# Mutating a minibinder against diamine N-acetyltransferase

The target is diamine N-acetyltransferase from Rhodobacterales.

Target sequence: MLERRAITRETLSQLLKLEVRADQSHLVASNPVTIAQAAYEQPGAYVWGLWAGEDAVGLLAMIHPTEYRHLEPEDDPEGAYIWRLMIGANFQGKGYGRAAIEEAVAQARAWGLPRIATSVVETTDSNIGFYESLGFRRTGAIIEGEIVLSREV

Starting binder sequence: SSKLTDEEKEEYEKEFDKLFRKYDKDGNGKLTADELEAAADDVVKLVKRLVGIDDEHFQDILNELLDTLIEYADKLGGIPIMVLIILILIAIQ

Modelled complex:
């Protein structure tokens, strides 16, 4: 069971130490960069630590489509957007990725939004299969070279 | 609790920018691990002066954050000053 927690001075360092596997480092920005970017992209950018009990296992960042000032024409104005999602290398393969998506869907629901979207690099077929197994479908859109996936909330 | 106002954030950003620029030998807007390590005592002093917090727990948190960022800078050959400032501001709020 995962919990989204706000980032605080007490938890910041533990979240900053989380890294994906070395072969994944080109697919996701580091946590220092993501956390700093979320603070810079206010309003409408949200970032949480993902916790399994006392373990920080990942980071989730989302965009609220009507709060965010830089929404592009191809973005869904009624879709929450999973901007960044990472599970630390030592916690992968334990079902935390699926649990993190459930938390993101719950957040979109709490925001009262009907849809949630993300995008993945085309060359990562396993990531596309992961999202499709969770009810996401390709929209046909491509944003900055990434395939857009969406589902109902 | 002590959420910073926009005016306080702007003031603190300027103070940390001034501090970190003293250690940025190349002027490229990034600090190496050695440069950040050299700045660490000054960062702690500046935080204490700006926010007036002097308890051991806060000191430990700030030291752990700086150690973590030094390790990050070592792995990547540097860390942008703006990332440093924003993460420190999160820690002092």
């Amino acid at each position: 069971m995962l919990e989204r927690r706000a980032i605080t001075r007490e938890t910041l360092s533990q979240l900053l130490k989380l890294e994906v596997r070395a072969d994944q480092s080109h697919l996701v920005a580091s946590n220092p960069v993501t956390i700093a970017q979320a603070a810079y992209e206010q309003p409408g950018a949200y970032v949480w630590g993902l916790w399994a009990g006392e373990d920080a296992v990942g980071l989730l960042a989302m965009i609220h489509p009507t709060e965010y000032r830089h929404l592009e024409p191809e973005d869904d104005p009624e879709g929450a957007y999973i901007w960044r999602l990472m599970i630390g290398a030592n916690f992968q393969g334990k079902g935390y990725g699926r649990a993190a998506i459930e938390e993101a869907v719950a957040q979109a629901r709490a925001w009262g939004l009907p849809r949630i979207a993300t995008s993945v690099v085309e060359t990562t077929d396993s990531n596309i299969g992961f999202y499709e197994s969770l009810g996401f479908r390709r929209t046909g859109a491509i944003i900055e070279g990434e395939i857009v996936l969406s589902r109902e909330v | 609790s002590s959420k910073l106002t926009d005016e306080e954030k702007e003031e603190y950003e300027k103070e940390f920018d001034k501090l970190f620029r003293k250690y940025d030998k190349d002027g490229n807007g990034k600090l190496t691990a050695d440069e950040l390590e050299a700045a660490a005592d000054d960062v702690v002093k500046l935080v204490k002066r700006l926010v007036g917090i002097d308890d051991e727990h806060f000191q430990d948190i700030l030291n752990e954050l700086l150690d973590t960022l030094i390790e990050y800078a070592d792995k990547l050959g540097g860390i942008p000053i703006m990332v440093l400032i924003i993460l420190i501001l999160i820690a002092i709020q």

All structures and binding effects here are computed rather than measured, so they may be mistaken.

## 1. A91G and Q93Y

Is the A91G/Q93Y mutant predicted to bind more tightly than its parent, the starting design?

Result: No, much less tightly.

In the parent, A91 in helix 4 and the terminal Q93 make backbone hydrogen bonds to target R9. Their replacements only graze it. Glycine's flexibility may loosen the end of the helix, though the two mutations cannot be judged separately.

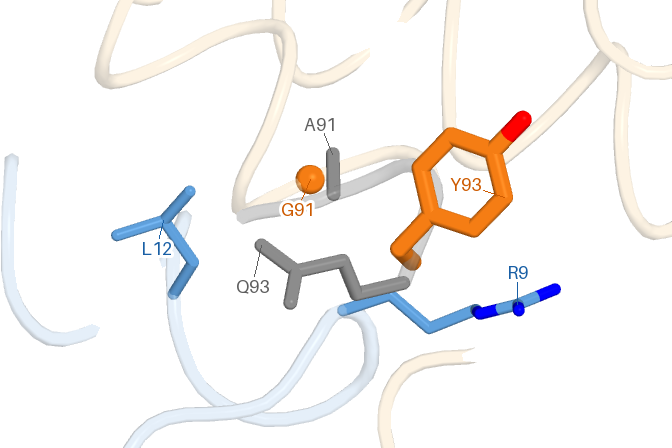
A91G and Q93Y beside target R9 and L12, with old side chains in gray, new ones in orange and target residues in blue. Dashes in these pictures mark polar contacts in a single prediction; only those that persist from model to model count as bonds in the text.

## 2. L65I and A91R

Is the L65I/A91R mutant worth making for tighter binding?

Result: No, it is predicted to bind far worse.

The parent's L65, in helix 3, rests against target L12 and makes a backbone hydrogen bond to target S13. The mutant cannot be placed reliably, so its contacts are unknown. Isoleucine's branching may fit poorly, or the new arginine may repel target R9.

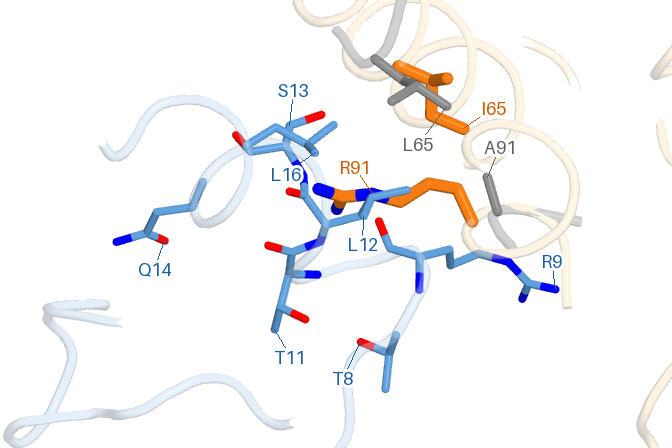
L65I and A91R laid onto the parent's pose, near target R9, L12, S13 and L16.

## 3. I61V

What does I61V do to predicted binding?

Result: Decline, and a large one.

I61 in helix 3 lies against target R9 and E10, while valine, one carbon smaller, hardly reaches R9. Binder I90 picks up target I7 and T8, but binder Y72 loses its hydrogen bond to target S30, and binder L87 leaves target L16. The extra carbon may help seat the whole interface.

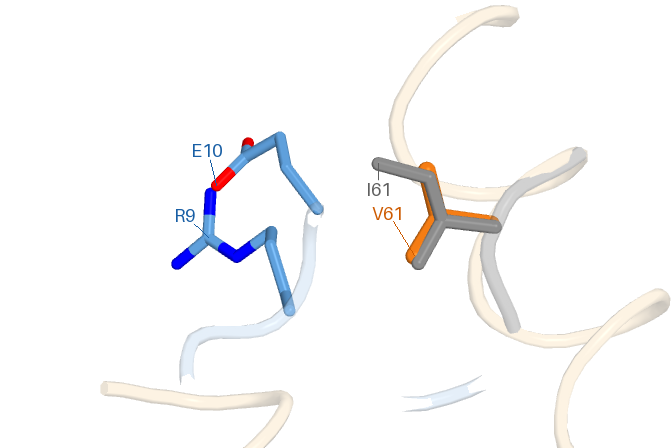
I61V with target R9 and E10.

## 4. F58V

What is expected to happen to binding with F58V?

Result: Predicted binding decreases.

The F58 ring in helix 3 leans on target R9, which valine only brushes. Binder I92 also loses its backbone hydrogen bond to that arginine, and gains such as a hydrogen bond from binder E64 to target S13 do not compensate. A broad ring probably helps hold the arginine in place.

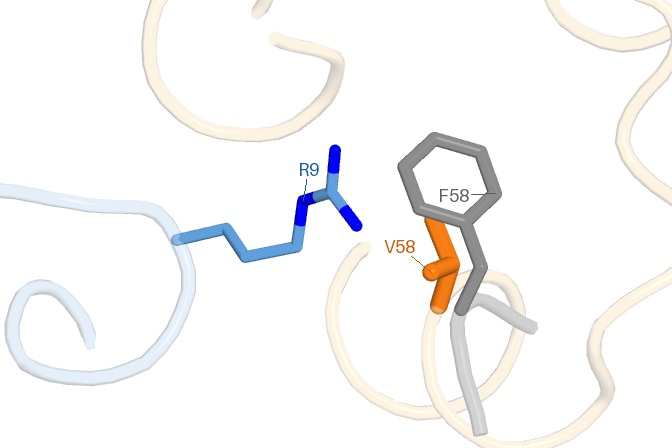
F58V with target R9.

## 5. S2Y

How does predicted affinity change with S2Y?

Result: It falls.

S2, in the binder's opening loop, has no lasting target contact, and tyrosine only skims target R9. Binder I61 and T68 lose touch with target E10 and K17, respectively, while binder I90 gains target I7. These indirect shifts leave the cause unclear.

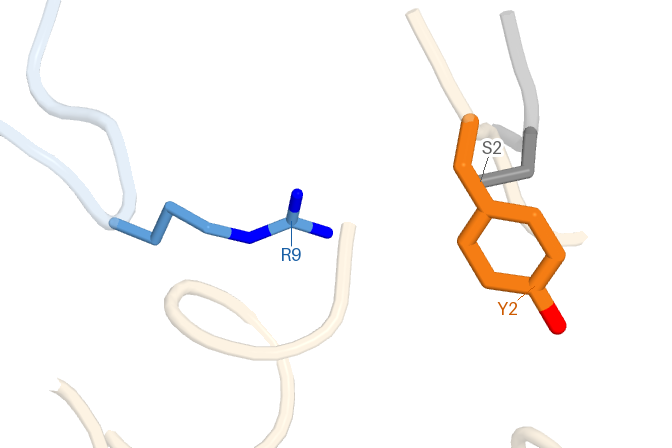
S2Y with target R9.

## 6. S2E and V83W

Does combining S2E and V83W help or hurt modelled binding?

Result: It hurts badly.

Binder position 2 stays off the interface. In helix 4, V83 meets target P32 and A36, whereas tryptophan meets V33 and A36. The hydrogen bond from binder Y72 to target S30 is among the losses. The bulky ring may shift the binder, though S2E could also contribute.

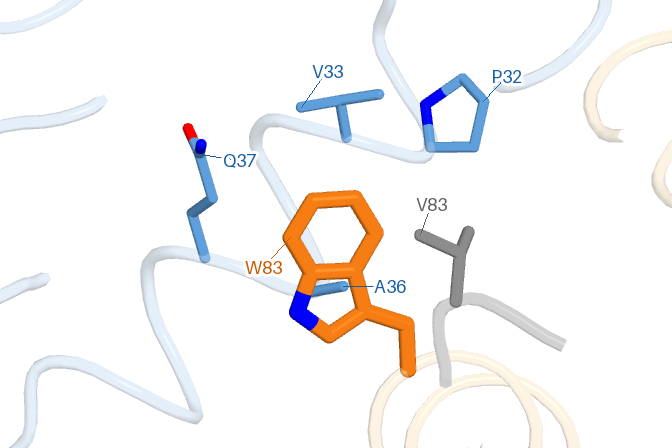
V83W with target P32, V33, A36 and Q37.

## 7. S2D and E64S

Is the S2D/E64S mutant expected to bind more tightly than the parent?

Result: No, far less tightly.

E64 in helix 3 touches target S13 and forms a salt bridge with target K17. Serine, short and uncharged, scarcely reaches either. Because binder D2 makes no steady contact, the missing bridge is the likelier cause, but it is not tested alone.

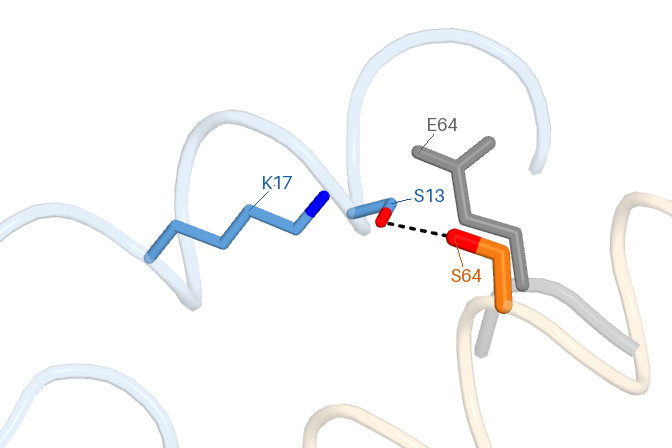
E64S with target S13 and K17.

## 8. E64D and L65W

If tighter binding is the goal, is E64D/L65W worth synthesizing?

Result: No, its computed binding is much worse.

Binder D64 keeps the salt bridge to target K17 but no longer rests on S13. Binder W65 contacts target L12 and hydrogen-bonds to target S13. Farther along, binder Y72 switches its hydrogen bond from target S30 to the backbone of L16. Together, a shorter acid and a larger ring may push helix 3 out of position.

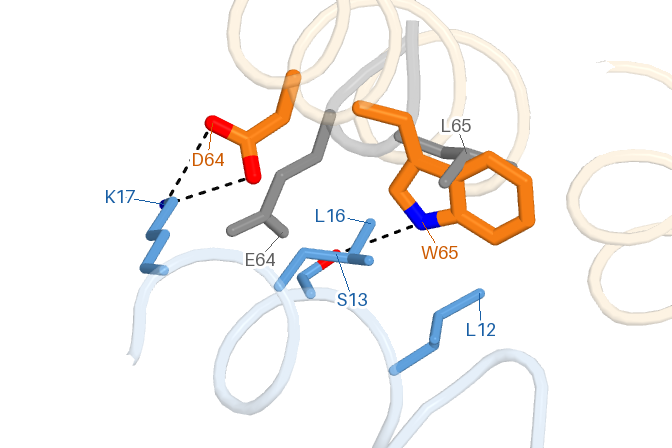
E64D and L65W with target L12, S13, L16 and K17.

## 9. V83I and A91V

What verdict describes the predicted effect of V83I with A91V?

Result: Improvement.

Both mutations add a little hydrophobic bulk to helix 4. Binder I83 meets target V33 and A36, where valine met P32 and A36. Binder V91 keeps the backbone hydrogen bond to target R9 and now also nestles against it. Either change could improve the fit, and this mutant becomes the parent.

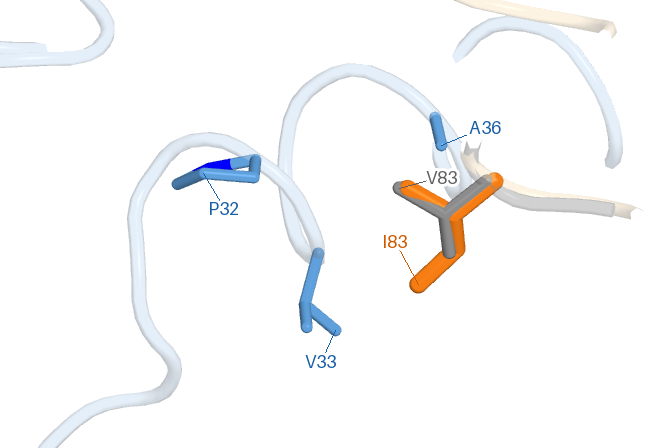
V83I with target P32, V33 and A36.

## 10. E56Q

What happens to modelled binding if E56Q goes in?

Result: It stays about level.

Position 56 is in the binder's helix 3, but neither glutamate nor glutamine engages the target consistently. Its charge seems to matter little, and the parent keeps E56.

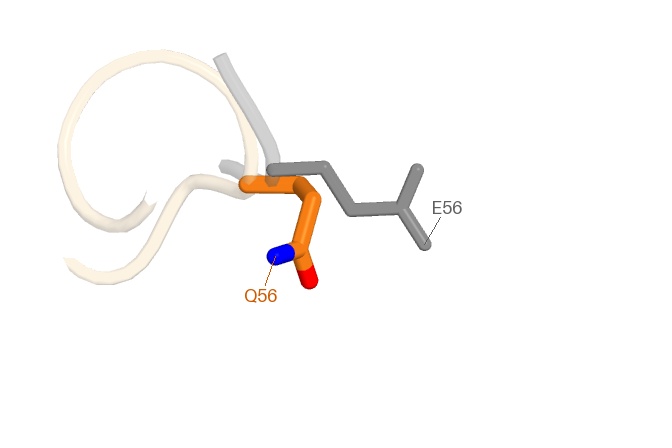
E56Q, with no target residue near enough to draw.

## 11. I61N and V91P

How does predicted affinity respond to I61N with V91P?

Result: It falls steeply.

The parent's I61 and V91 both sit against target R9, and the mutant has no dependable binding arrangement to compare. Asparagine puts a polar group in a packing position, while proline may distort the end of helix 4. Either could disrupt the site around that arginine.

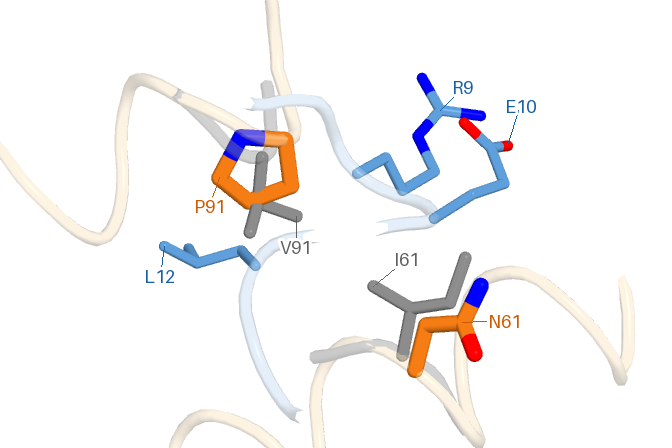
I61N and V91P with target R9, E10 and L12.

## 12. I86P

Is I86P predicted to help or hurt binding?

Result: It helps.

I86 in helix 4 contacts target A36, and proline extends that contact to A39 and Y40. Binder M82 gains a backbone hydrogen bond to target Y40, and binder I90 reaches target T8.

Proline usually disrupts helices because it lacks the amide hydrogen that bonds to the carbonyl four residues earlier. Here that may be useful, freeing the carbonyl of binder M82 for the target. I86P joins V83I and A91V in the new parent.

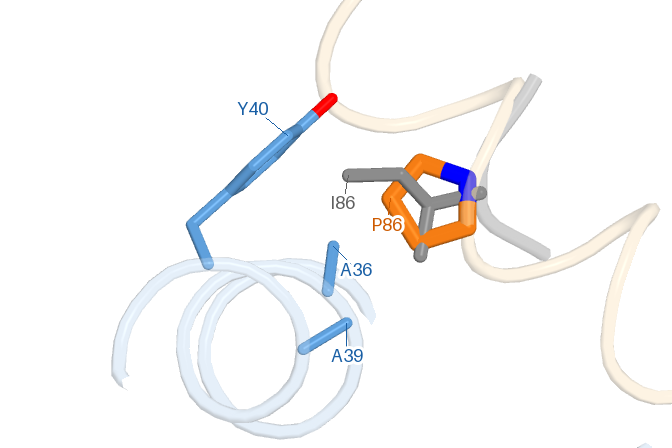
I86P with target A36, A39 and Y40.

## 13. V91A and Q93D

Does the V91A/Q93D mutant bind more tightly than the parent in the prediction?

Result: No, about as tightly.

Binder A91 keeps the backbone hydrogen bond to target R9 but gives up valine's packing, and D93 loses the backbone bond that glutamine made. Those contacts may be dispensable, or aspartate's negative charge near the arginine may offset their loss. The parent is unchanged.

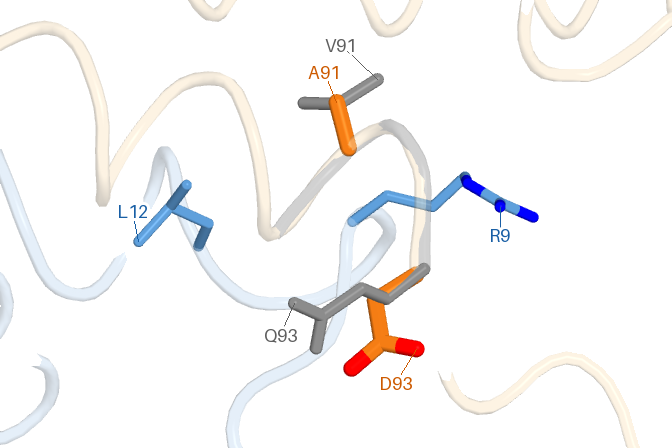
V91A and Q93D with target R9 and L12.

## 14. L65Y and I83L

Would L65Y/I83L be worth making to strengthen binding?

Result: No, it is expected to bind far more weakly.

Binder Y65 touches target L12 and L16 but lacks leucine's backbone hydrogen bond to S13. The parent's I83 now spans target P32, V33 and A36, of which leucine retains only A36. Binder Y72 again trades its bond to target S30 for the L16 backbone. This echo of mutant 8 suggests that large rings at binder position 65 displace the helix, although neither ring is tested alone.

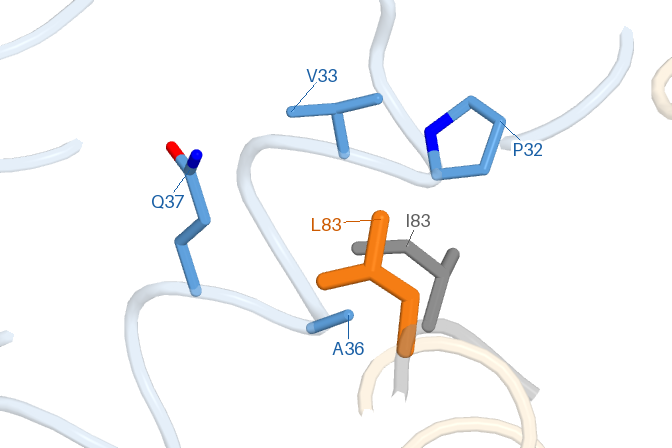
I83L with target P32, V33, A36 and Q37.

## 15. F58Y

What effect does F58Y have on predicted binding?

Result: None, or close to it.

Like phenylalanine, tyrosine lies against target R9, although backbone hydrogen bonds from binder L65 to target S13 and binder I92 to target R9 drop out. Set beside F58V, this suggests that the ring is what matters. The parent keeps F58.

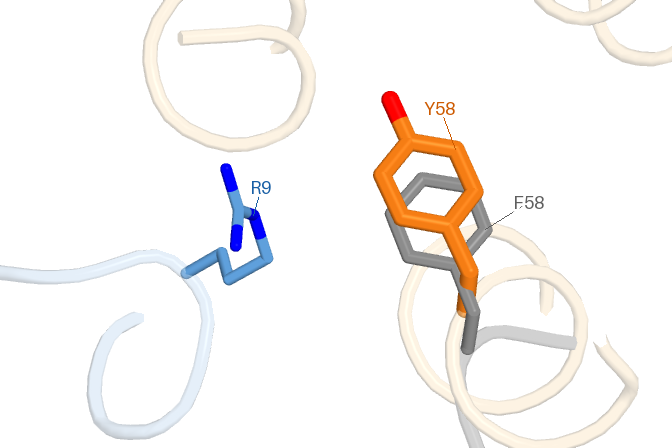
F58Y with target R9.

## The final design

The best design is mutant 12, which carries V83I, I86P and A91V. It is predicted to bind far better than the starting design, with a confidently modelled interface.

Final binder sequence: SSKLTDEEKEEYEKEFDKLFRKYDKDGNGKLTADELEAAADDVVKLVKRLVGIDDEHFQDILNELLDTLIEYADKLGGIPIMILIPLILIVIQ

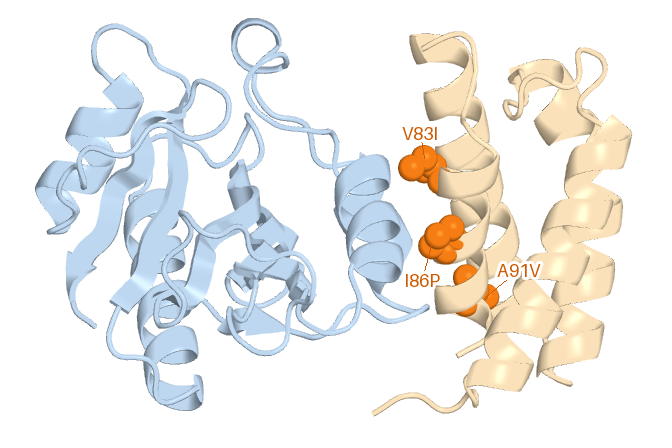
The final complex, with the target in pale blue, the binder in pale orange and side chains that differ from the start as orange spheres.

## What this target wants from a binder

The predictions favor a binder that surrounds target R9. That means an aromatic ring at binder position 58, isoleucine at 61, and backbone hydrogen bonds from the tail at 91 to 93. Valine or alanine suits 91, while mutants with glycine, arginine or proline there fare poorly, each alongside another mutation.

Along the rest of helix 3, they favor keeping E64 and K75 for salt bridges to target K17 and E19, L65 against target L12, and Y72 hydrogen-bonded to target S30. Y72 and K75 are never mutated, so their roles are inferred from contacts.

On helix 4, they favor moderately sized hydrophobic residues: isoleucine at 83 against target P32, V33 and A36, and proline at 86 against target A36, A39 and Y40. The binder's unchanged L87 and I90 complete this face.

The clearest thing to avoid is shrinking binder positions 58 or 61. Paired mutations also argue, less directly, against shortening 64, replacing L65, or putting tryptophan or leucine at 83. Even position 2, off the interface, calls for care, since tyrosine there lowers predicted affinity.